# Mutations in a nanobody designed against UniProt P30636

The target was the protein with UniProt accession P30636.

Target sequence: MSKKLKPFEILEDSCASVCIWLNGEPTAISNRAENLWNKAKYRVATDGAVNEILKRKSFVEWPHIICGDFDSINKQIDTKNAKVVHLPDQDYTDLSKSVQWCLEQKTLTSWEFENIVVLGGLNGRFDHTMSTLSSLIRFVDSQTPVIVLDSRNLVLAVPTGDSNLDVNLEMTTKMCGIIPIVQKETIVSSIGLKYEMENLALEFGKLISTSNEVTTSQVFLKSSSSLIFSIELENWVYKLDSL

Starting nanobody, numbered sequentially along the chain: EVQLVESGGGLVQPGRSLTLSCAASGFTFSSYYYGWYRQAPGKQRELVAAIFENGKLYTDSVRGRFTISRDNAKNSIYLQMNSLRPEDTALYYCARYTTGEYNSKGFDYWGQGTQVTVSS

Structure prediction before any mutation:
Amino acid sequence: MSKKLKPFEILEDSCASVCIWLNGEPTAISNRAENLWNKAKYRVATDGAVNEILKRKSFVEWPHIICGDFDSINKQIDTKNAKVVHLPDQDYTDLSKSVQWCLEQKTLTSWEFENIVVLGGLNGRFDHTMSTLSSLIRFVDSQTPVIVLDSRNLVLAVPTGDSNLDVNLEMTTKMCGIIPIVQKETIVSSIGLKYEMENLALEFGKLISTSNEVTTSQVFLKSSSSLIFSIELENWVYKLDSL
Amino acid sequence: EVQLVESGGGLVQPGRSLTLSCAASGFTFSSYYYGWYRQAPGKQRELVAAIFENGKLYTDSVRGRFTISRDNAKNSIYLQMNSLRPEDTALYYCARYTTGEYNSKGFDYWGQGTQVTVSS
């Protein structure tokens, strides 16, 4: 009946995740992101992220996989014991190719994981941010959720139909957005937001929901099209948890 | 020329109901969105409900108790307020939107307000 979305599970110690480190923007990586990377069951770095990982070698584990087309990687960089995967298709972004490759590993190599967590892709060049959102929508119906996270944001796609979204209220400022990025009218109803929608027509360029606020730990969304949901993370929470 | 006139406020006991009305004139009614806002003494003005071409929006504290509606033939917007609580005491304003965002930046006209007082 209703799809259960549990995006905050990636922050739990017991969650088995693939963590993808995109071509990293240094300001987007946080202690929380480093911890997620280090605890990930599988660590996948795109070719452009290797230099940033090297800069952080005292704090982050080396990747299990380094993937990409390798046109942008410094050929002098030692990949060490990481498996190198060539993803040469120039028609798809690094994010889309790496997500697709990871999903294929469930069948091809019997990888077992519950989530794909993406570090990066929400800052730097703005067109790359838009491409990240496009990739989230592309994979919205995957049985394995894809969640993008940086120091301040947790972002995912919400599918068409009924969804129940579990929110850990202690880890968020509760500020959120419901963004109708699909190019058509999207009818939305909600329960658990400060500004509740009742069959409200959202459409990019007409009406969007920004500066909304989660009021409960379970948010119901009914939607006629896929949506982007973003929620702001509480910065000091992971500092309080460090001891 | 552009006018939004609220009516229907009053003094009521907790648990009772009121219907607020807003009569609009001086512009093409069907071309705009509308909302009800309220301001309690010493507080900032807050959104209560909004009505768009398709669909409605409510603040969480009134969801299930208040219903916004519009009648294009009468150029009017209504707020049915059921199960009133003392916390609903405020000056209620009708407002016209011109933008697609439901936050405060989209308003271009406000009514004068109608007082609702809920007390025993």

All structures and outcomes below were computed, so each verdict reflects a predicted interface and not a measured affinity.

## 1. F52R and G55F

The first variant combined F52R and G55F in the binder's CDR2, and its predicted binding was far weaker than that of the starting design. F52 had rested against target L200 and L207, while G55 had only grazed target E198, N199 and L200. The mutant could not be placed reliably on the target. A charge beside the leucines or crowding at position 55 might have been responsible, but the two effects were not separated.

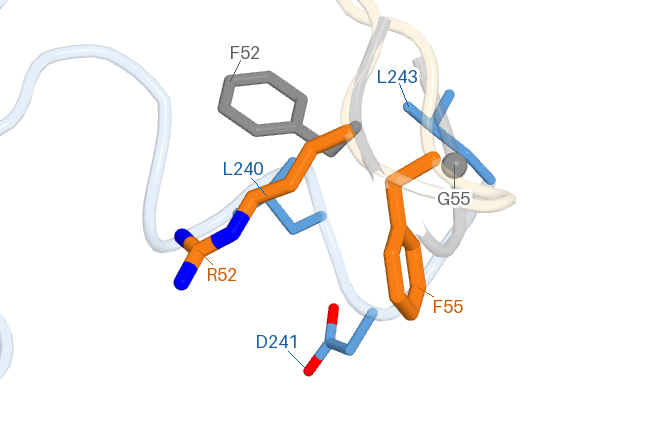
F52R and G55F, with the earlier binder overlaid on the new pose, showing old side chains in gray, new ones in orange and target L240, D241 and L243 in blue. Throughout, dashed lines are the polar contacts of just the one model drawn; the text goes by what most predictions agree on, which may be fewer bonds.

## 2. G55A

G55A alone, again made in the starting design, was predicted to destabilize the complex severely. It added just a methyl group beside target residues 198–200, yet no dependable binding arrangement emerged. This suggested that the position either lacked room for a side chain or needed a backbone conformation that only glycine adopts readily.

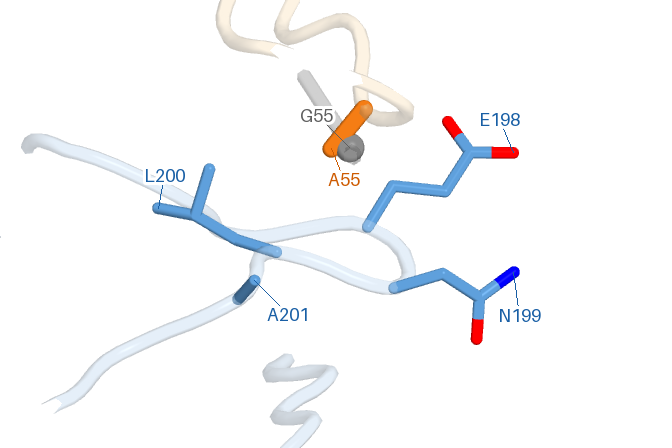
G55A beside target E198, N199, L200 and A201.

## 3. F52W and G55F

With F52W and G55F, the nanobody came out far behind the starting design in the prediction. Tryptophan preserved the aromatic character of the side chain that had met target L200 and L207, but the modelled complex was too uncertain to assign new contacts. Given the result for G55A, losing the glycine was a plausible cause, and tolerance for W52 remained unknown.

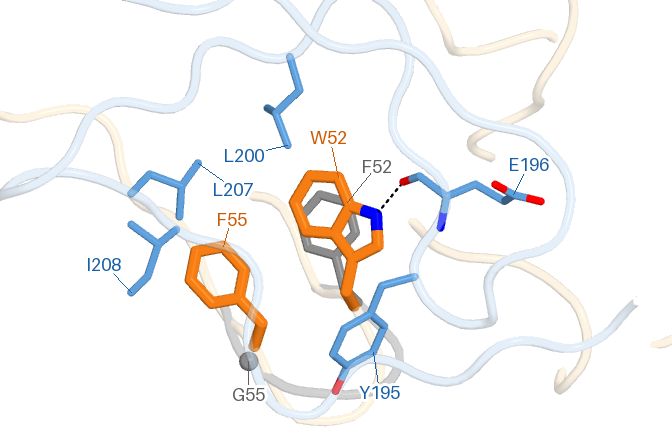
F52W and G55F with target Y195, E196, L200, L207 and I208, the earlier binder superposed on the new pose.

## 4. L57R and Y58K

The neighbouring CDR2 mutations L57R and Y58K sharply reduced predicted binding, leaving the starting design as the best so far. Binder L57 had lain against target Y195, and the backbone of Y58 had hydrogen-bonded to that of target E196. No trustworthy pose was obtained for the variant. Adjacent positive charges may have suited this segment poorly, particularly where leucine had offered a nonpolar surface to the tyrosine ring.

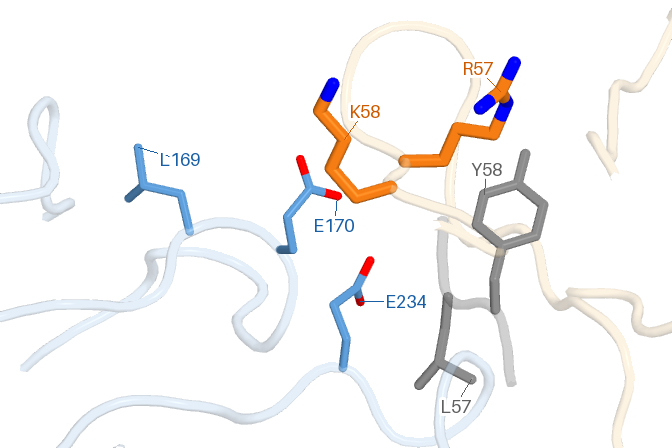
L57R and Y58K with target L169, E170 and E234, the earlier binder superposed on the new pose.

## 5. F52Y and N103V

F52Y in CDR2 was paired with N103V in CDR3, and predicted affinity was higher than for the starting design. Y52 kept the contacts of phenylalanine with target L200 and L207. Whereas N103 had made no consistent contact, V103 sat against target L207 and S209 and formed a main-chain hydrogen bond with I208. Valine is hydrophobic and favors an extended backbone, which may have helped CDR3 pair with this target strand.

Elsewhere, binder E101 gained a backbone bond to target I208, and binder Y58 and R63 reached target E198 and I191, respectively. Target K194 lost its hydrogen bond with T59 and its salt bridge with D60. The contacts pointed toward V103, although neither mutation was tested alone. Both were carried forward.

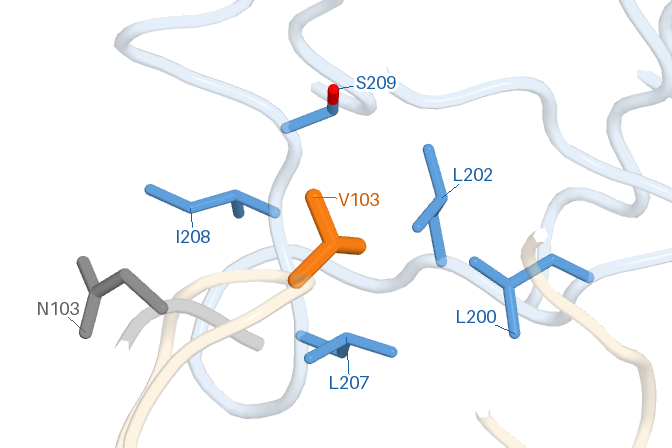
N103V with target L200, L202, L207, I208 and S209, the earlier binder superposed on the new pose.

## 6. Y52F and L57E

Combining the reversion Y52F with L57E made predicted binding much weaker than in the best design so far. The contacts of Y52 with target L200 and L207, and of L57 with target Y195, gave way to an unreliable model. Because phenylalanine had already occupied the leucine patch in the starting design, the likelier cause was glutamate, whose carboxylate would be costly to bury against an aromatic ring.

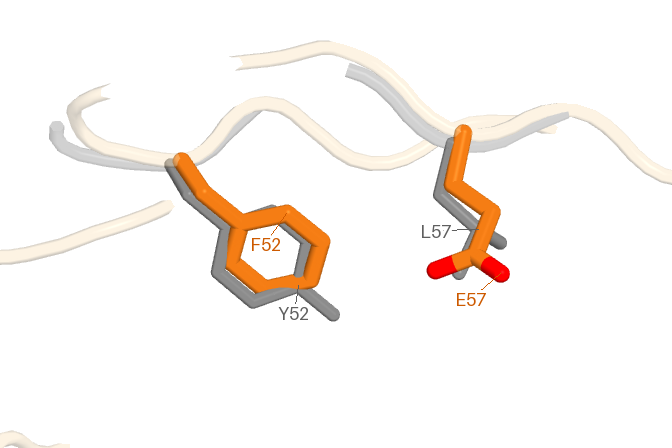
Y52F and L57E, with the earlier binder superposed on the new pose and no target residue near enough to draw.

## 7. N54W

The single CDR2 mutation N54W lowered predicted affinity greatly and was not retained. N54 had contacted target A201 and shared a backbone hydrogen bond with it. With tryptophan, the binder had no well-defined placement, possibly because the bulky indole could not fit while the two backbones stayed paired.

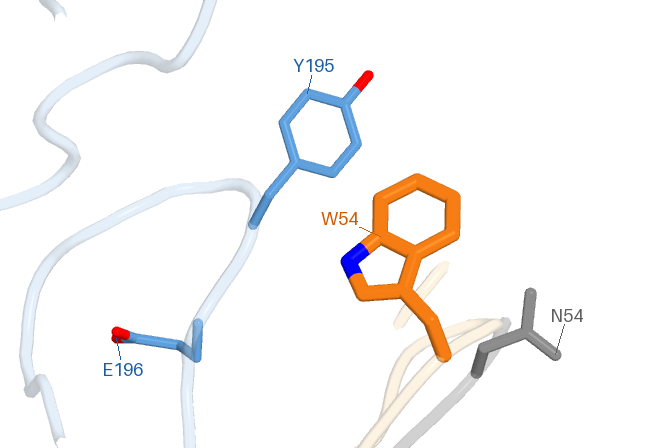
N54W with target Y195 and E196, the earlier binder superposed on the new pose.

## 8. N54Q

N54Q, at the same position, was predicted to stabilize the complex relative to the best design so far. Q54 preserved both the packing and the backbone bond with target A201 and additionally reached target I187, although binder Y58 lost its packing against target E198. The extra methylene of glutamine probably supplied reach without the rigid bulk of a ring. This variant became the best design so far.

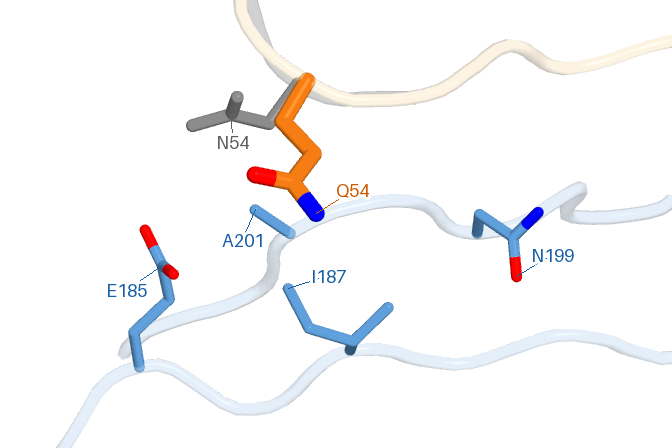
N54Q beside target E185, I187, N199 and A201.

## 9. Q54Y and T59W

A variant carrying Q54Y and T59W in CDR2 fell far behind variant 8 in the prediction. Y54 retained the interactions of glutamine with target I187 and A201, and W59 leaned on target K194, which threonine had hardly reached. Binder L57, Y58 and D60 also gained packing against target M197, E198 and E196, respectively. These contacts did not explain the decline, and neither mutation was kept.

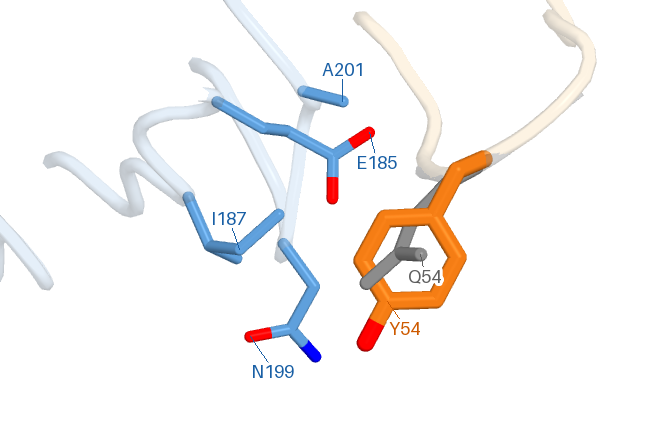
Q54Y beside target E185, I187, N199 and A201.

## 10. Y58N and G100Q

When Y58N in CDR2 was combined with G100Q in CDR3, predicted binding was greatly reduced. N58 maintained the backbone bond to target E196. Q100, like glycine, only brushed target K206, and it also lightly touched L207. Binder Y102 lost its packing against target I208, while gains elsewhere included a salt bridge between binder R63 and target E196. A disturbed CDR3 or the missing ring at position 58 could have contributed, and variant 8 remained the best design so far.

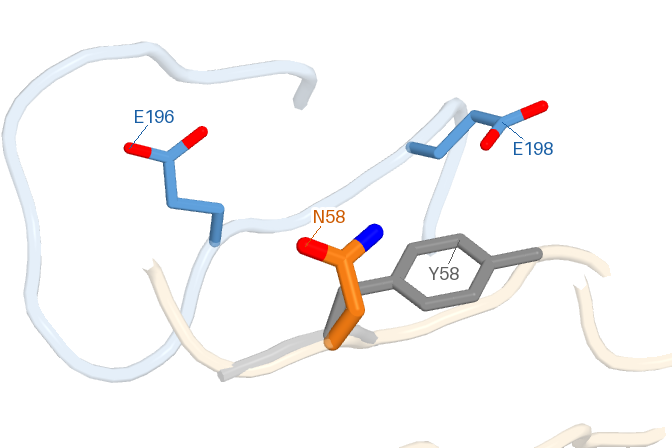
Y58N beside target E196 and E198.

## 11. K56N and T59Q

The CDR2 mutations K56N and T59Q gave a much lower predicted affinity than variant 8 and were discarded. N56 kept the backbone bond to target E198 and added a further hydrogen bond to it, while Q59 stayed at the fringe of target K194. Despite some gains elsewhere, binder L47, Q54 and Y102 lost their packing against target Y195, I187 and I208, respectively. The added polar interactions may have been poor compensation for those nonpolar contacts.

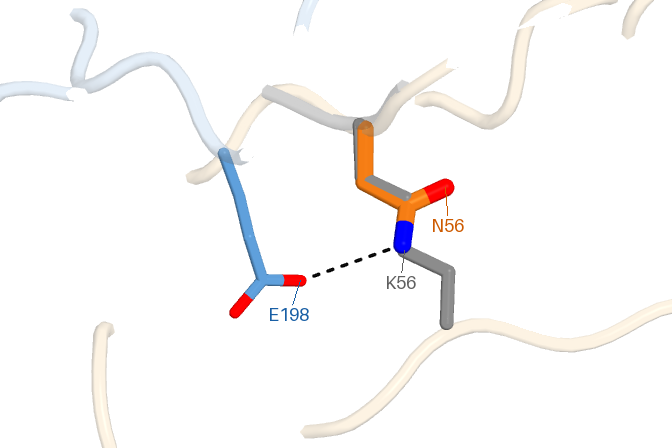
K56N beside target E198.

## 12. T59I and E101S

T59I in CDR2 together with E101S in CDR3 slightly improved predicted binding. I59 settled against target K194, plausibly along the aliphatic part of the lysine, where threonine had made only marginal contact. S101 preserved the bond to target I208, a backbone interaction that did not require glutamate. The small gain could not be assigned to either mutation, and both entered the best design so far.

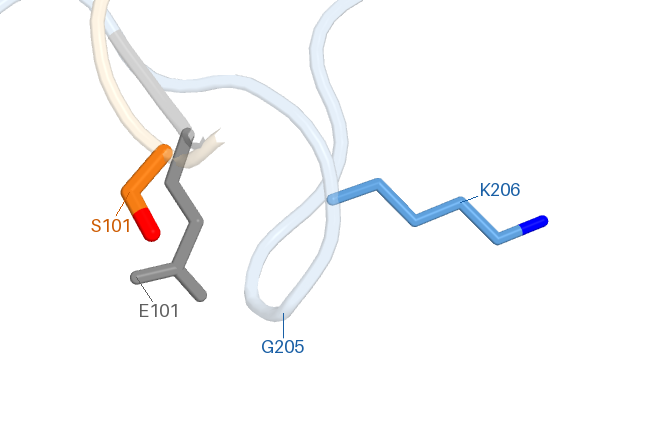
E101S beside target G205 and K206.

## 13. I59E and Y102S

After I59E and Y102S, predicted binding was essentially unchanged from variant 12. E59 stayed against target K194 and formed a salt bridge with it, as did binder framework residue E46. In CDR3, Y102 had only skimmed target L207, I208 and T210, whereas S102 hydrogen-bonded to the backbones of I208 and T210 and to the T210 side chain. The cost of stripping water from these polar groups may have offset the new bonds. Neither mutation was adopted.

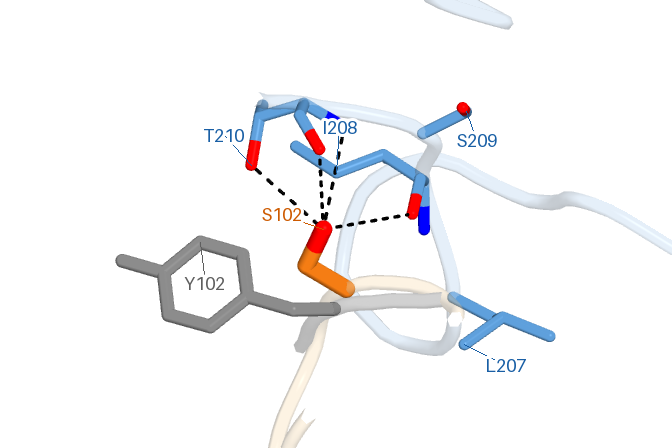
Y102S beside target L207, I208, S209 and T210.

## 14. Y52Q and S104L

Y52Q in CDR2 with S104L in CDR3 came out about level with the best design so far in the prediction. Q52 kept contact with target L200, exchanged L207 for A201 and hydrogen-bonded to the A201 backbone. L104 touched target Y195, as serine had, and extended to S211. Among other shifts, binder Q54 lost its interactions with target A201, and binder L47 no longer met target Y195. Gains and losses appeared to cancel, and the mutations were not carried forward.

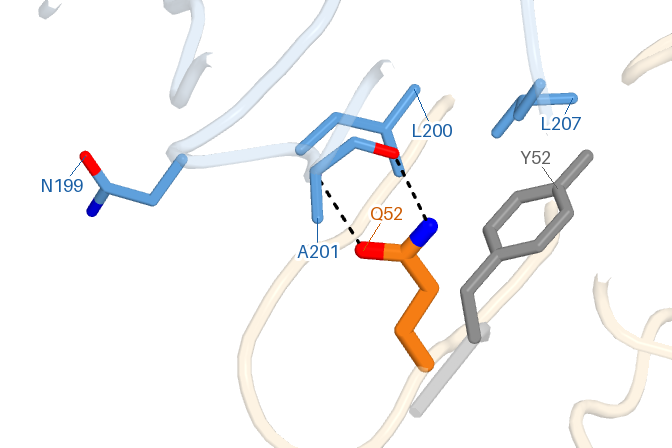
Y52Q beside target N199, L200, A201 and L207.

## Final design and target preferences

Variant 12 was the best overall. It differed from the starting design by F52Y, N54Q, T59I, E101S and N103V, had far stronger predicted binding, and formed a confidently modelled interface.

Final sequence: EVQLVESGGGLVQPGRSLTLSCAASGFTFSSYYYGWYRQAPGKQRELVAAIYEQGKLYIDSVRGRFTISRDNAKNSIYLQMNSLRPEDTALYYCARYTTGSYVSKGFDYWGQGTQVTVSS

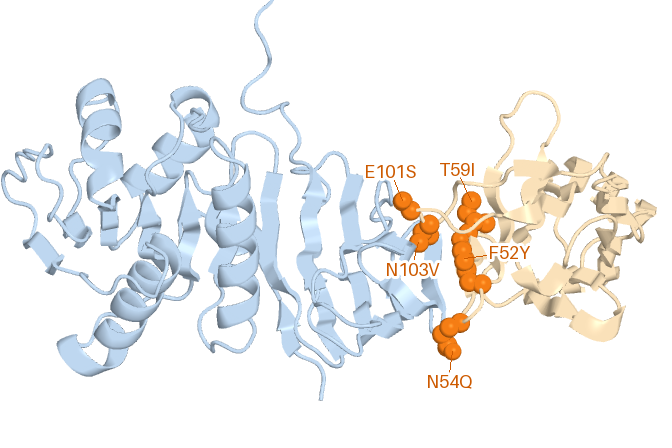
The final complex, with the target in pale blue, the binder in pale orange and the side chains that differ from the start as orange spheres.

The predictions favored a binder that paired its backbone with the target's. Binder Q54, K56, Y58 and D60 bonded in this way to target A201, E198, E196 and K194, respectively, and binder S101 and V103 to target I208.

Around these bonds, the favored side chains supplied mostly nonpolar packing: leucines at 47 and 57 against target Y195, valine at 103 against target L207 and S209, and a flexible glutamine at 54 reaching target I187. Framework R63 added packing against target I191 and E196. An aromatic residue at 52 covered target L200 and L207, although glutamine was tolerated alongside S104L. Position 59 accommodated isoleucine or, alongside Y102S, glutamate next to target K194.

The clearest changes to avoid were replacing G55, even with alanine, and placing tryptophan at 54. Charged residues at 57, replacement of Y58, and the pairs Q54Y with T59W and K56N with T59Q were also disfavored, though that evidence came only from double mutants. Extra hydrogen bonds or salt bridges did not reliably strengthen predicted binding.